Client: My target is an HTH iclR-type domain-containing protein from a Candidatus Aenigmatarchaeota archaeon.

Target sequence: MGRKKGFDEKKIAAIIEFLYTNQEGVWIRRIARETGMDNHTVTKYIDSLLRPFIEDISLAGESKTMLRVVRLKPFVIEKLAEGRSVQQILKILKLINQPGE

My starting minibinder, 63 residues long: MSLMFLMLKYFLSNPKNKDKFEDAMDDWWDKHGKNPTLEQQYEIFYSLISKEELEELAKKVQQ

A model of the two together, with the target as the first chain:
């Protein structure tokens, strides 16, 4: 895929895998540090391509932290727990721009 | 919102303070392998601010 879309599949996989091992949520800078990305790039991936798979813990609601925290939506966790690879999850992204329930 | 929540929110609006807090959050992660709870985040906040600064901050967020 080169640089056509501005997204790197290895970075996508790294984000998903990290969030899978940390299902209660992680703040943006920690994700960036663990994946070797900067904060802006992580935010870009989360707010665009990965949006259908990721949920924010809202600061306006019952947030447990003052930092922006994100986690995988339950259906993504379920698919990964079933033994689907991150690559299979990424194929779902290619087919659908909106979350499948 | 609690007074502590408002004080931490105000503290974090300053980029230098946010960096200090995130550095401490990173230290917590390196030591415990998980997110600190909100109560533990307040403990971190207390470790980064003097009593005098905390009192001044409390005045600012109440006014």
């Amino acid at each position: 895929m080169g640089r056509k879309k501005g997204f790197d599949e290895k970075k996508i996989a790294a984000i998903i895998e990290f969030l899978y091992t940390n299902q209660e949520g992680v703040w943006i800078r920690r994700i960036a540090r663990e994946t070797g990305m900067d904060n802006h790039t992580v935010t870009k991936y989360i707010d665009s391509l990965l949006r259908p798979f990721i949920e924010d813990i809202s600061l306006a609601g019952e947030s447990k932290t003052m930092l922006r925290v994100v986690r995988l939506k339950p259906f993504v966790i379920e698919k990964l727990a079933e033994g689907r690879s991150v690559q299979q999850i990424l194929k779902i992204l290619k087919l659908i721009n909106q979350p499948g329930e | 919102m609690s007074l502590m929540f408002l004080m931490l929110k105000y503290f974090l609006s300053n980029p230098k303070n946010k960096d200090k807090f995130e550095d401490a959050m990173d230290d917590w992660w390196d030591k415990h392998g998980k997110n600190p709870t909100l109560e533990q985040q307040y403990e971190i906040f207390y470790s980064l601010i003097s009593k005098e600064e905390l009192e001044e901050l409390a005045k600012k967020v109440q006014q």

How does it sit on the target?

Consultant: The prediction cannot place it reliably, so it has no contacts to trust. All structures and binding outcomes here are computed rather than measured. We compare each design with the reference, meaning the best so far, beginning with this sequence.

Client: What does Q41M do, in the binder's third helix?

Consultant: Predicted affinity is about unchanged, so Q41 stays. The edit trades a polar amide for a flexible hydrophobic chain, and the binder's placement is uncertain with either.

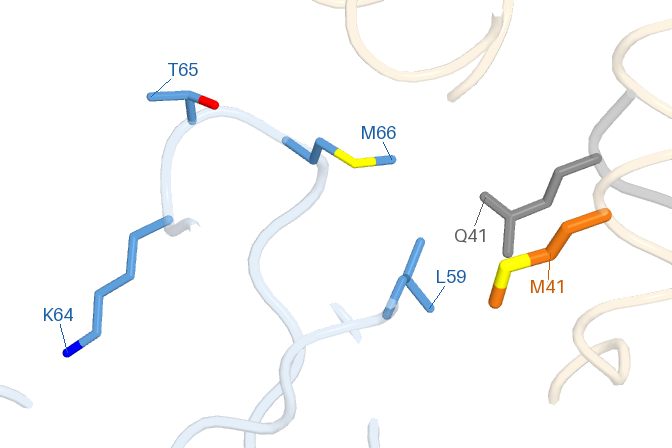
Q41M with target L59, K64, T65 and M66, showing the old side chain in gray, the new one in orange and target residues in blue. These views use one predicted model apiece and draw its polar contacts as dashes; the text counts only contacts that most of the models share.

Client: And D26Y, in the second helix?

Consultant: Predicted binding is weaker. A small acid becomes a bulky aromatic, but neither version has a dependable pose to explain the loss.

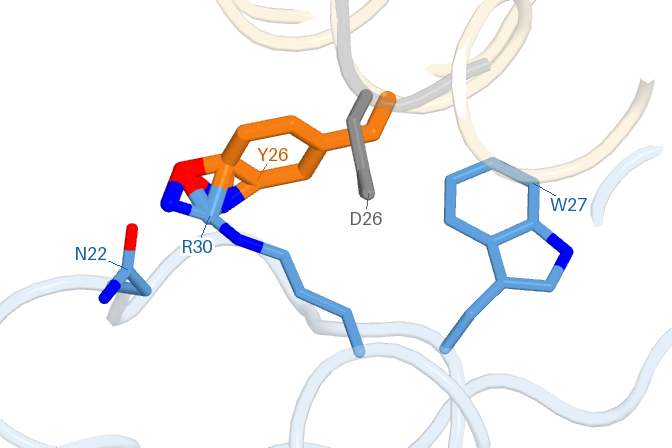
D26Y with target N22, W27 and R30, the old binder overlaid on the new pose.

Client: What about a small side chain there, D26S?

Consultant: Predicted affinity falls. The pose is still unresolved, but serine is small, so bulk alone is unlikely to explain both losses.

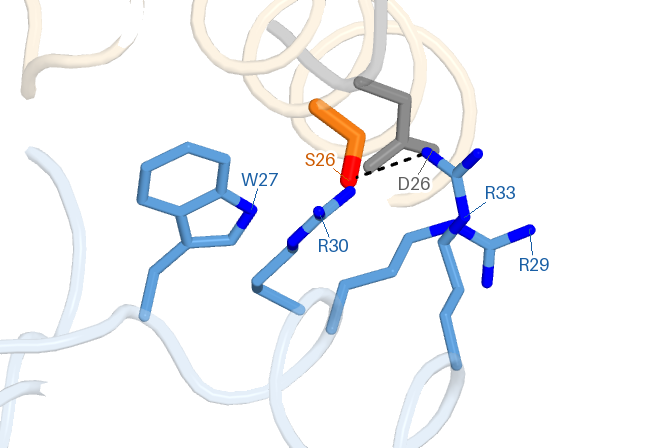
D26S with target W27, R29, R30 and R33.

Client: And D26N?

Consultant: It is disfavored by the calculation too, and D26 stays. Asparagine keeps roughly the shape of aspartate without its charge. All three replacements remove that charge, which suggests it matters, though there are no reliable contacts to confirm this.

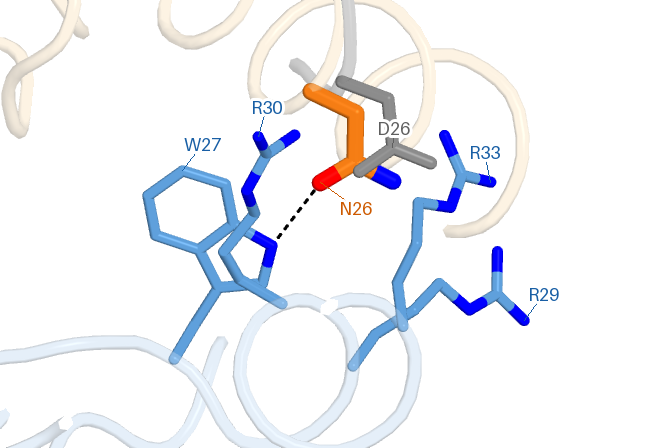
D26N beside target W27, R29, R30 and R33.

Client: How does F5Y fare, in the first helix?

Consultant: Predicted binding is much the same, so the reference stands. Adding a hydroxyl to the ring leaves the docking unsettled.

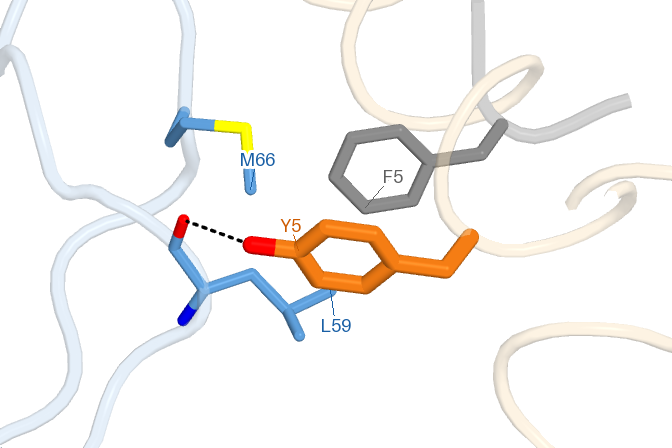
F5Y with target L59 and M66.

Client: What about D23S, in the second helix?

Consultant: Predicted affinity decreases, so D23 remains. Losing another negative charge may be the cost, but neither pose is firm enough to identify a partner.

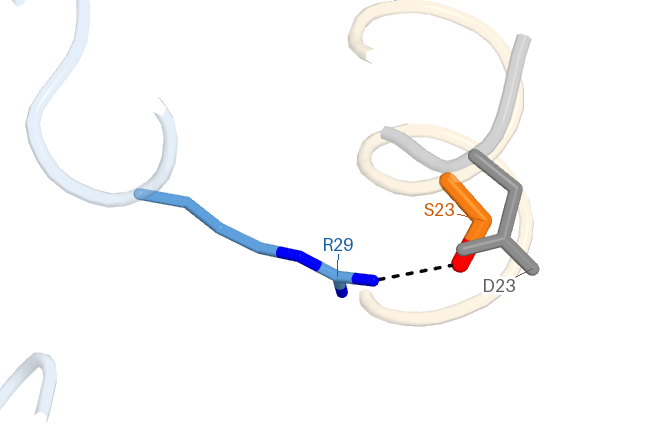
D23S beside target R29.

Client: And W29E, further along that helix?

Consultant: The calculation disfavors it. A large aromatic surface gives way to an acid, so extra negative charge does not help just anywhere. The binder's position remains unclear.

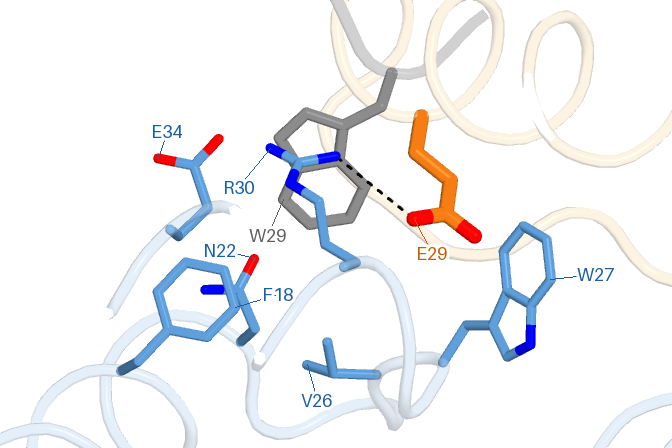
W29E with target F18, N22, V26, W27, R30 and E34.

Client: What happens with W29F?

Consultant: Predicted affinity holds about level, and the reference keeps W29. Since phenylalanine is tolerated and glutamate is not, the position may prefer a ring, though I infer that without a trustworthy pose.

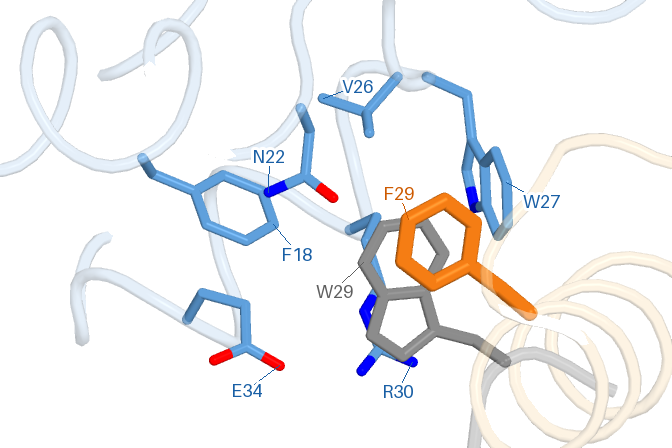
W29F among target F18, N22, V26, W27, R30 and E34.

Client: How about K9Y, in the first helix?

Consultant: There is little change in predicted binding, so K9 stays. Exchanging a positive charge for a ring does not settle where the binder sits.

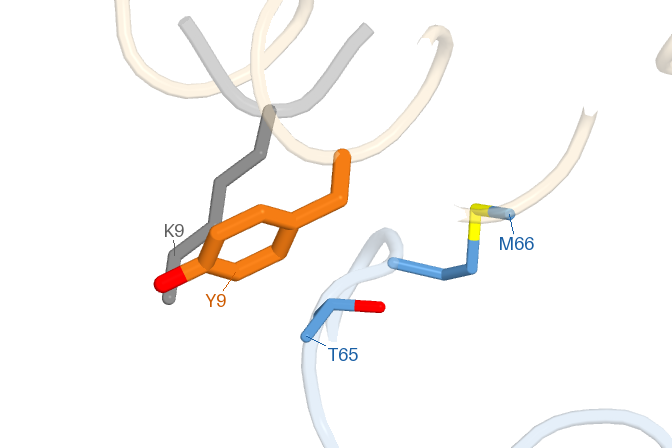
K9Y with target T65 and M66.

Client: And L12I, in the same helix?

Consultant: The calculation has no real preference, so L12 stays. The edit only moves a branch in a hydrophobic side chain, and placement is still doubtful.

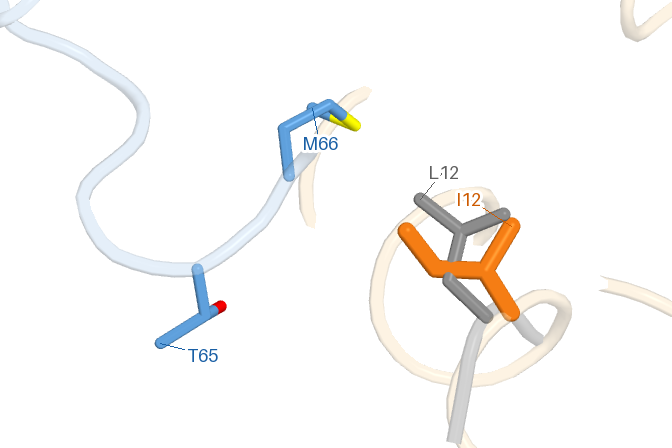
L12I beside target T65 and M66.

Client: What does N35M do, in the loop between the second and third helices?

Consultant: Predicted affinity rises sharply, and this design becomes the reference. The binder now has a credible pose, with its M35 lying against target W27 and V69. Methionine probably suits these nonpolar side chains better than asparagine's amide does, giving the loop an anchor.

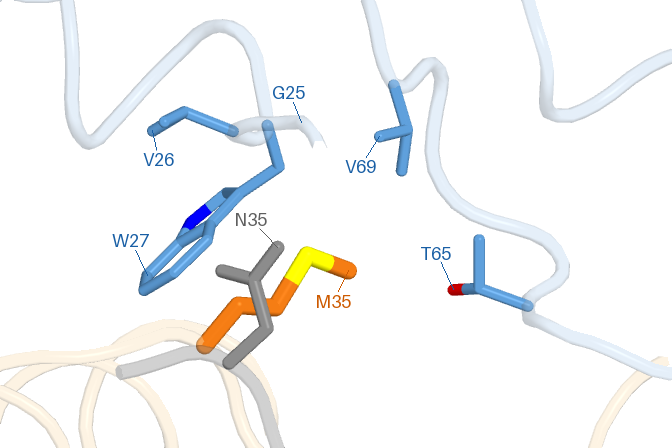
N35M with target G25, V26, W27, T65 and V69.

Client: With M35 in place, what about E22A in the second helix?

Consultant: The modelled interface deteriorates greatly, so E22 stays. The glutamate hydrogen-bonds to target W27, makes a backbone hydrogen bond with target R29, and rests against R29 and L67. Alanine keeps only the L67 contact. Binder D26 gains a backbone hydrogen bond and binder D30 a salt bridge, both with target R30, but these apparently cannot make up the loss.

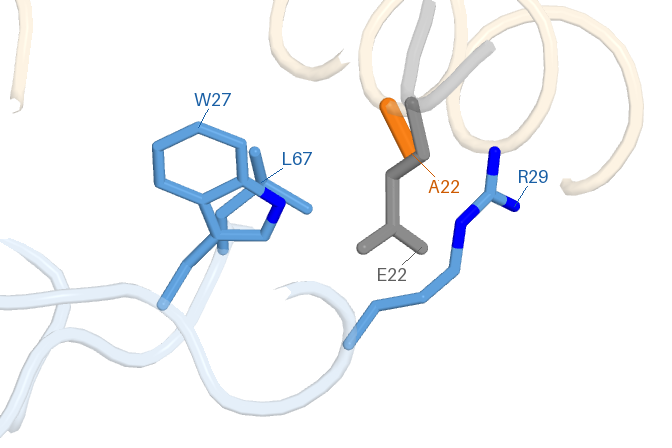
E22A with target W27, R29 and L67.

Client: And W29Y, in that same helix?

Consultant: Predicted binding is stronger, and the edit joins N35M in the reference. Tryptophan contacts target F18, N22, V26, W27 and R30. Tyrosine gives up V26, keeps the others and adds a hydrogen bond to N22. Meanwhile binder D30 gains salt bridges with target R30 and R33, and binder D26 stops leaning on R33. A smaller ring with a hydroxyl may suit this partly polar patch, though the new salt bridges could contribute too.

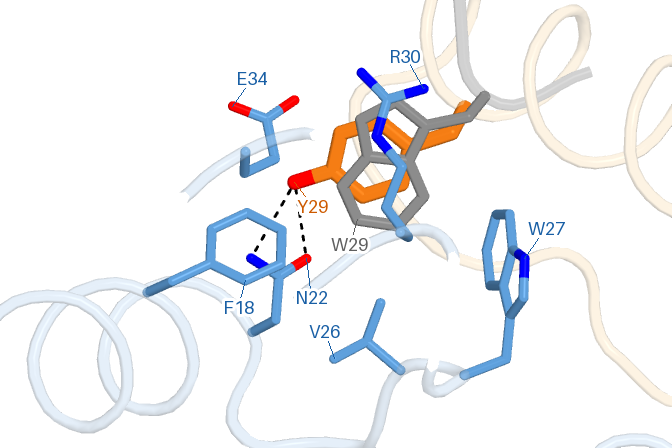
W29Y with target F18, N22, V26, W27, R30 and E34.

Client: What about F5L, in the first helix?

Consultant: Predicted affinity hardly moves, and F5 stays. Phenylalanine touches target L59 and M66, whereas leucine reaches only L59, so this position's contact with M66 seems dispensable.

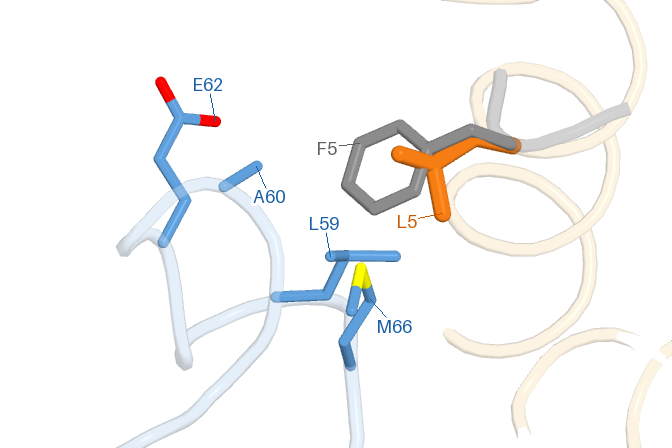
F5L with target L59, A60, E62 and M66.

Client: And Y42H, in the third helix?

Consultant: Predicted binding is about equal, so the reference keeps Y42. Neither ring makes lasting contact with the target, which may explain the tolerance. Elsewhere, binder E22 settles against target W27, while binder D30 loses its salt bridge with target R33.

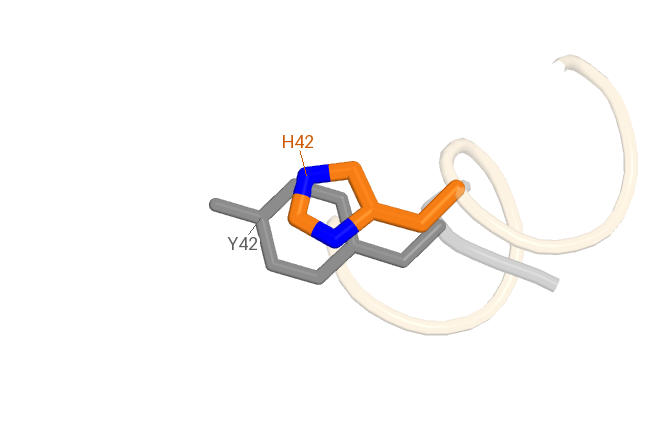
Y42H, with no target residue near enough to draw.

Client: How does M35R fare in the loop?

Consultant: Predicted affinity falls steeply, so M35 stays. In the reference, methionine nestles against target V26, W27 and V69. Arginine retains W27 and V69 and hydrogen-bonds to the backbone of target E24 and G25, but loses V26. Binder E22 also loses its hydrogen bond to target W27. A charged group probably fits this hydrophobic patch poorly, even when it finds hydrogen-bond partners.

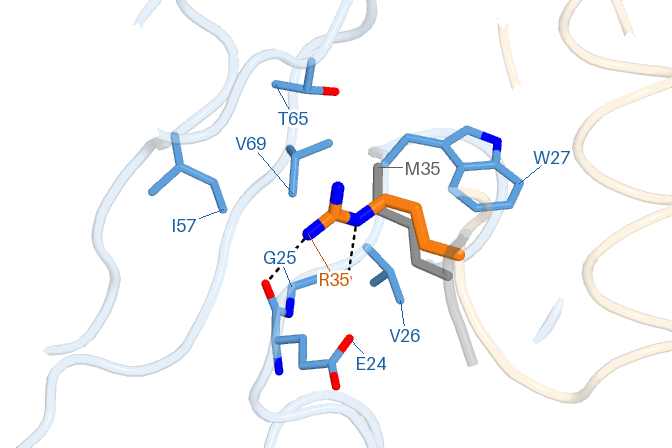
M35R with target E24, G25, V26, W27, I57, T65 and V69.

Client: What does Q41M do in the third helix of the current reference?

Consultant: Predicted affinity increases, and the edit is kept. Glutamine has no persistent target contact, while methionine just grazes target L59 and L67. Binder L38 now meets target A60 and binder E22 presses against target W27, although binder F21 loses contact with target L67. So light a touch hardly explains the gain alone, and a small shift in seating may contribute. The same edit makes no clear difference in the starting design, so its value seems to depend on the rest of the interface.

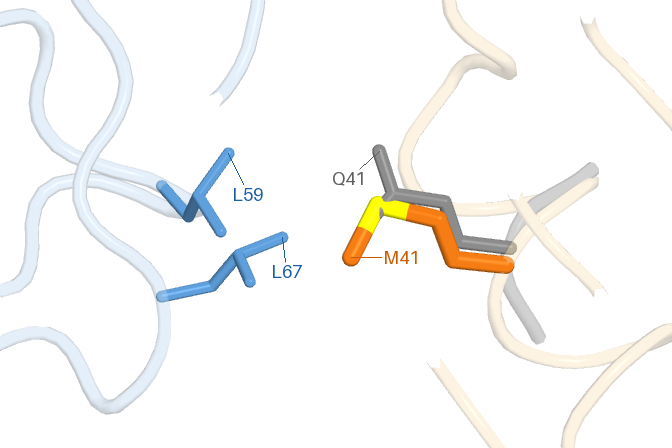
Q41M with target L59 and L67.

Client: Which design is best overall?

Consultant: The one carrying N35M, W29Y and Q41M. Its predicted binding is far stronger than the starting design's, and its interface is modelled with confidence.

Its sequence: MSLMFLMLKYFLSNPKNKDKFEDAMDDWYDKHGKMPTLEQMYEIFYSLISKEELEELAKKVQQ

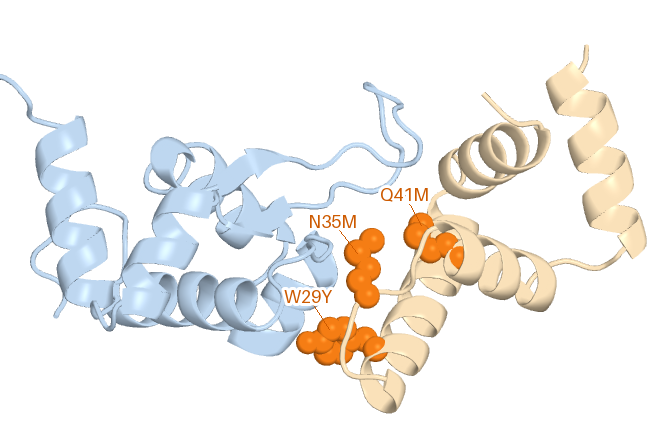
The final complex, with the target in pale blue, the binder in pale orange and side chains that differ from the start as orange spheres.

Client: So what does this target want from a binder?

Consultant: The predictions favor a binder that gathers around target W27. At binder position 35, that means hydrophobic methionine against target V26, W27 and V69. At position 22, it means glutamate, hydrogen-bonding to target W27 and R29. At position 29, it means an aromatic ring, preferably tyrosine, which lies against target F18, W27 and R30 and hydrogen-bonds to N22.

They also favor acids along the second helix, facing the target's arginines. In the final model, binder D23 forms a salt bridge with target R29, binder D26 with target R29, R30 and R33, and binder D30 with target R30 and R33. That plausibly explains the early losses at positions 23 and 26, while no edit tests D30 directly.

Nonpolar contacts complete the interface. Binder F5, L8 and L12 meet target M66, binder L38 meets target A60, and binder M41 brushes target L59 and L67. Position 5 is forgiving, tolerating tyrosine or leucine in the designs where they appear.

The predictions argue against removing the acids at 22, 23 or 26, replacing the ring at 29 with glutamate, and having asparagine or arginine at 35.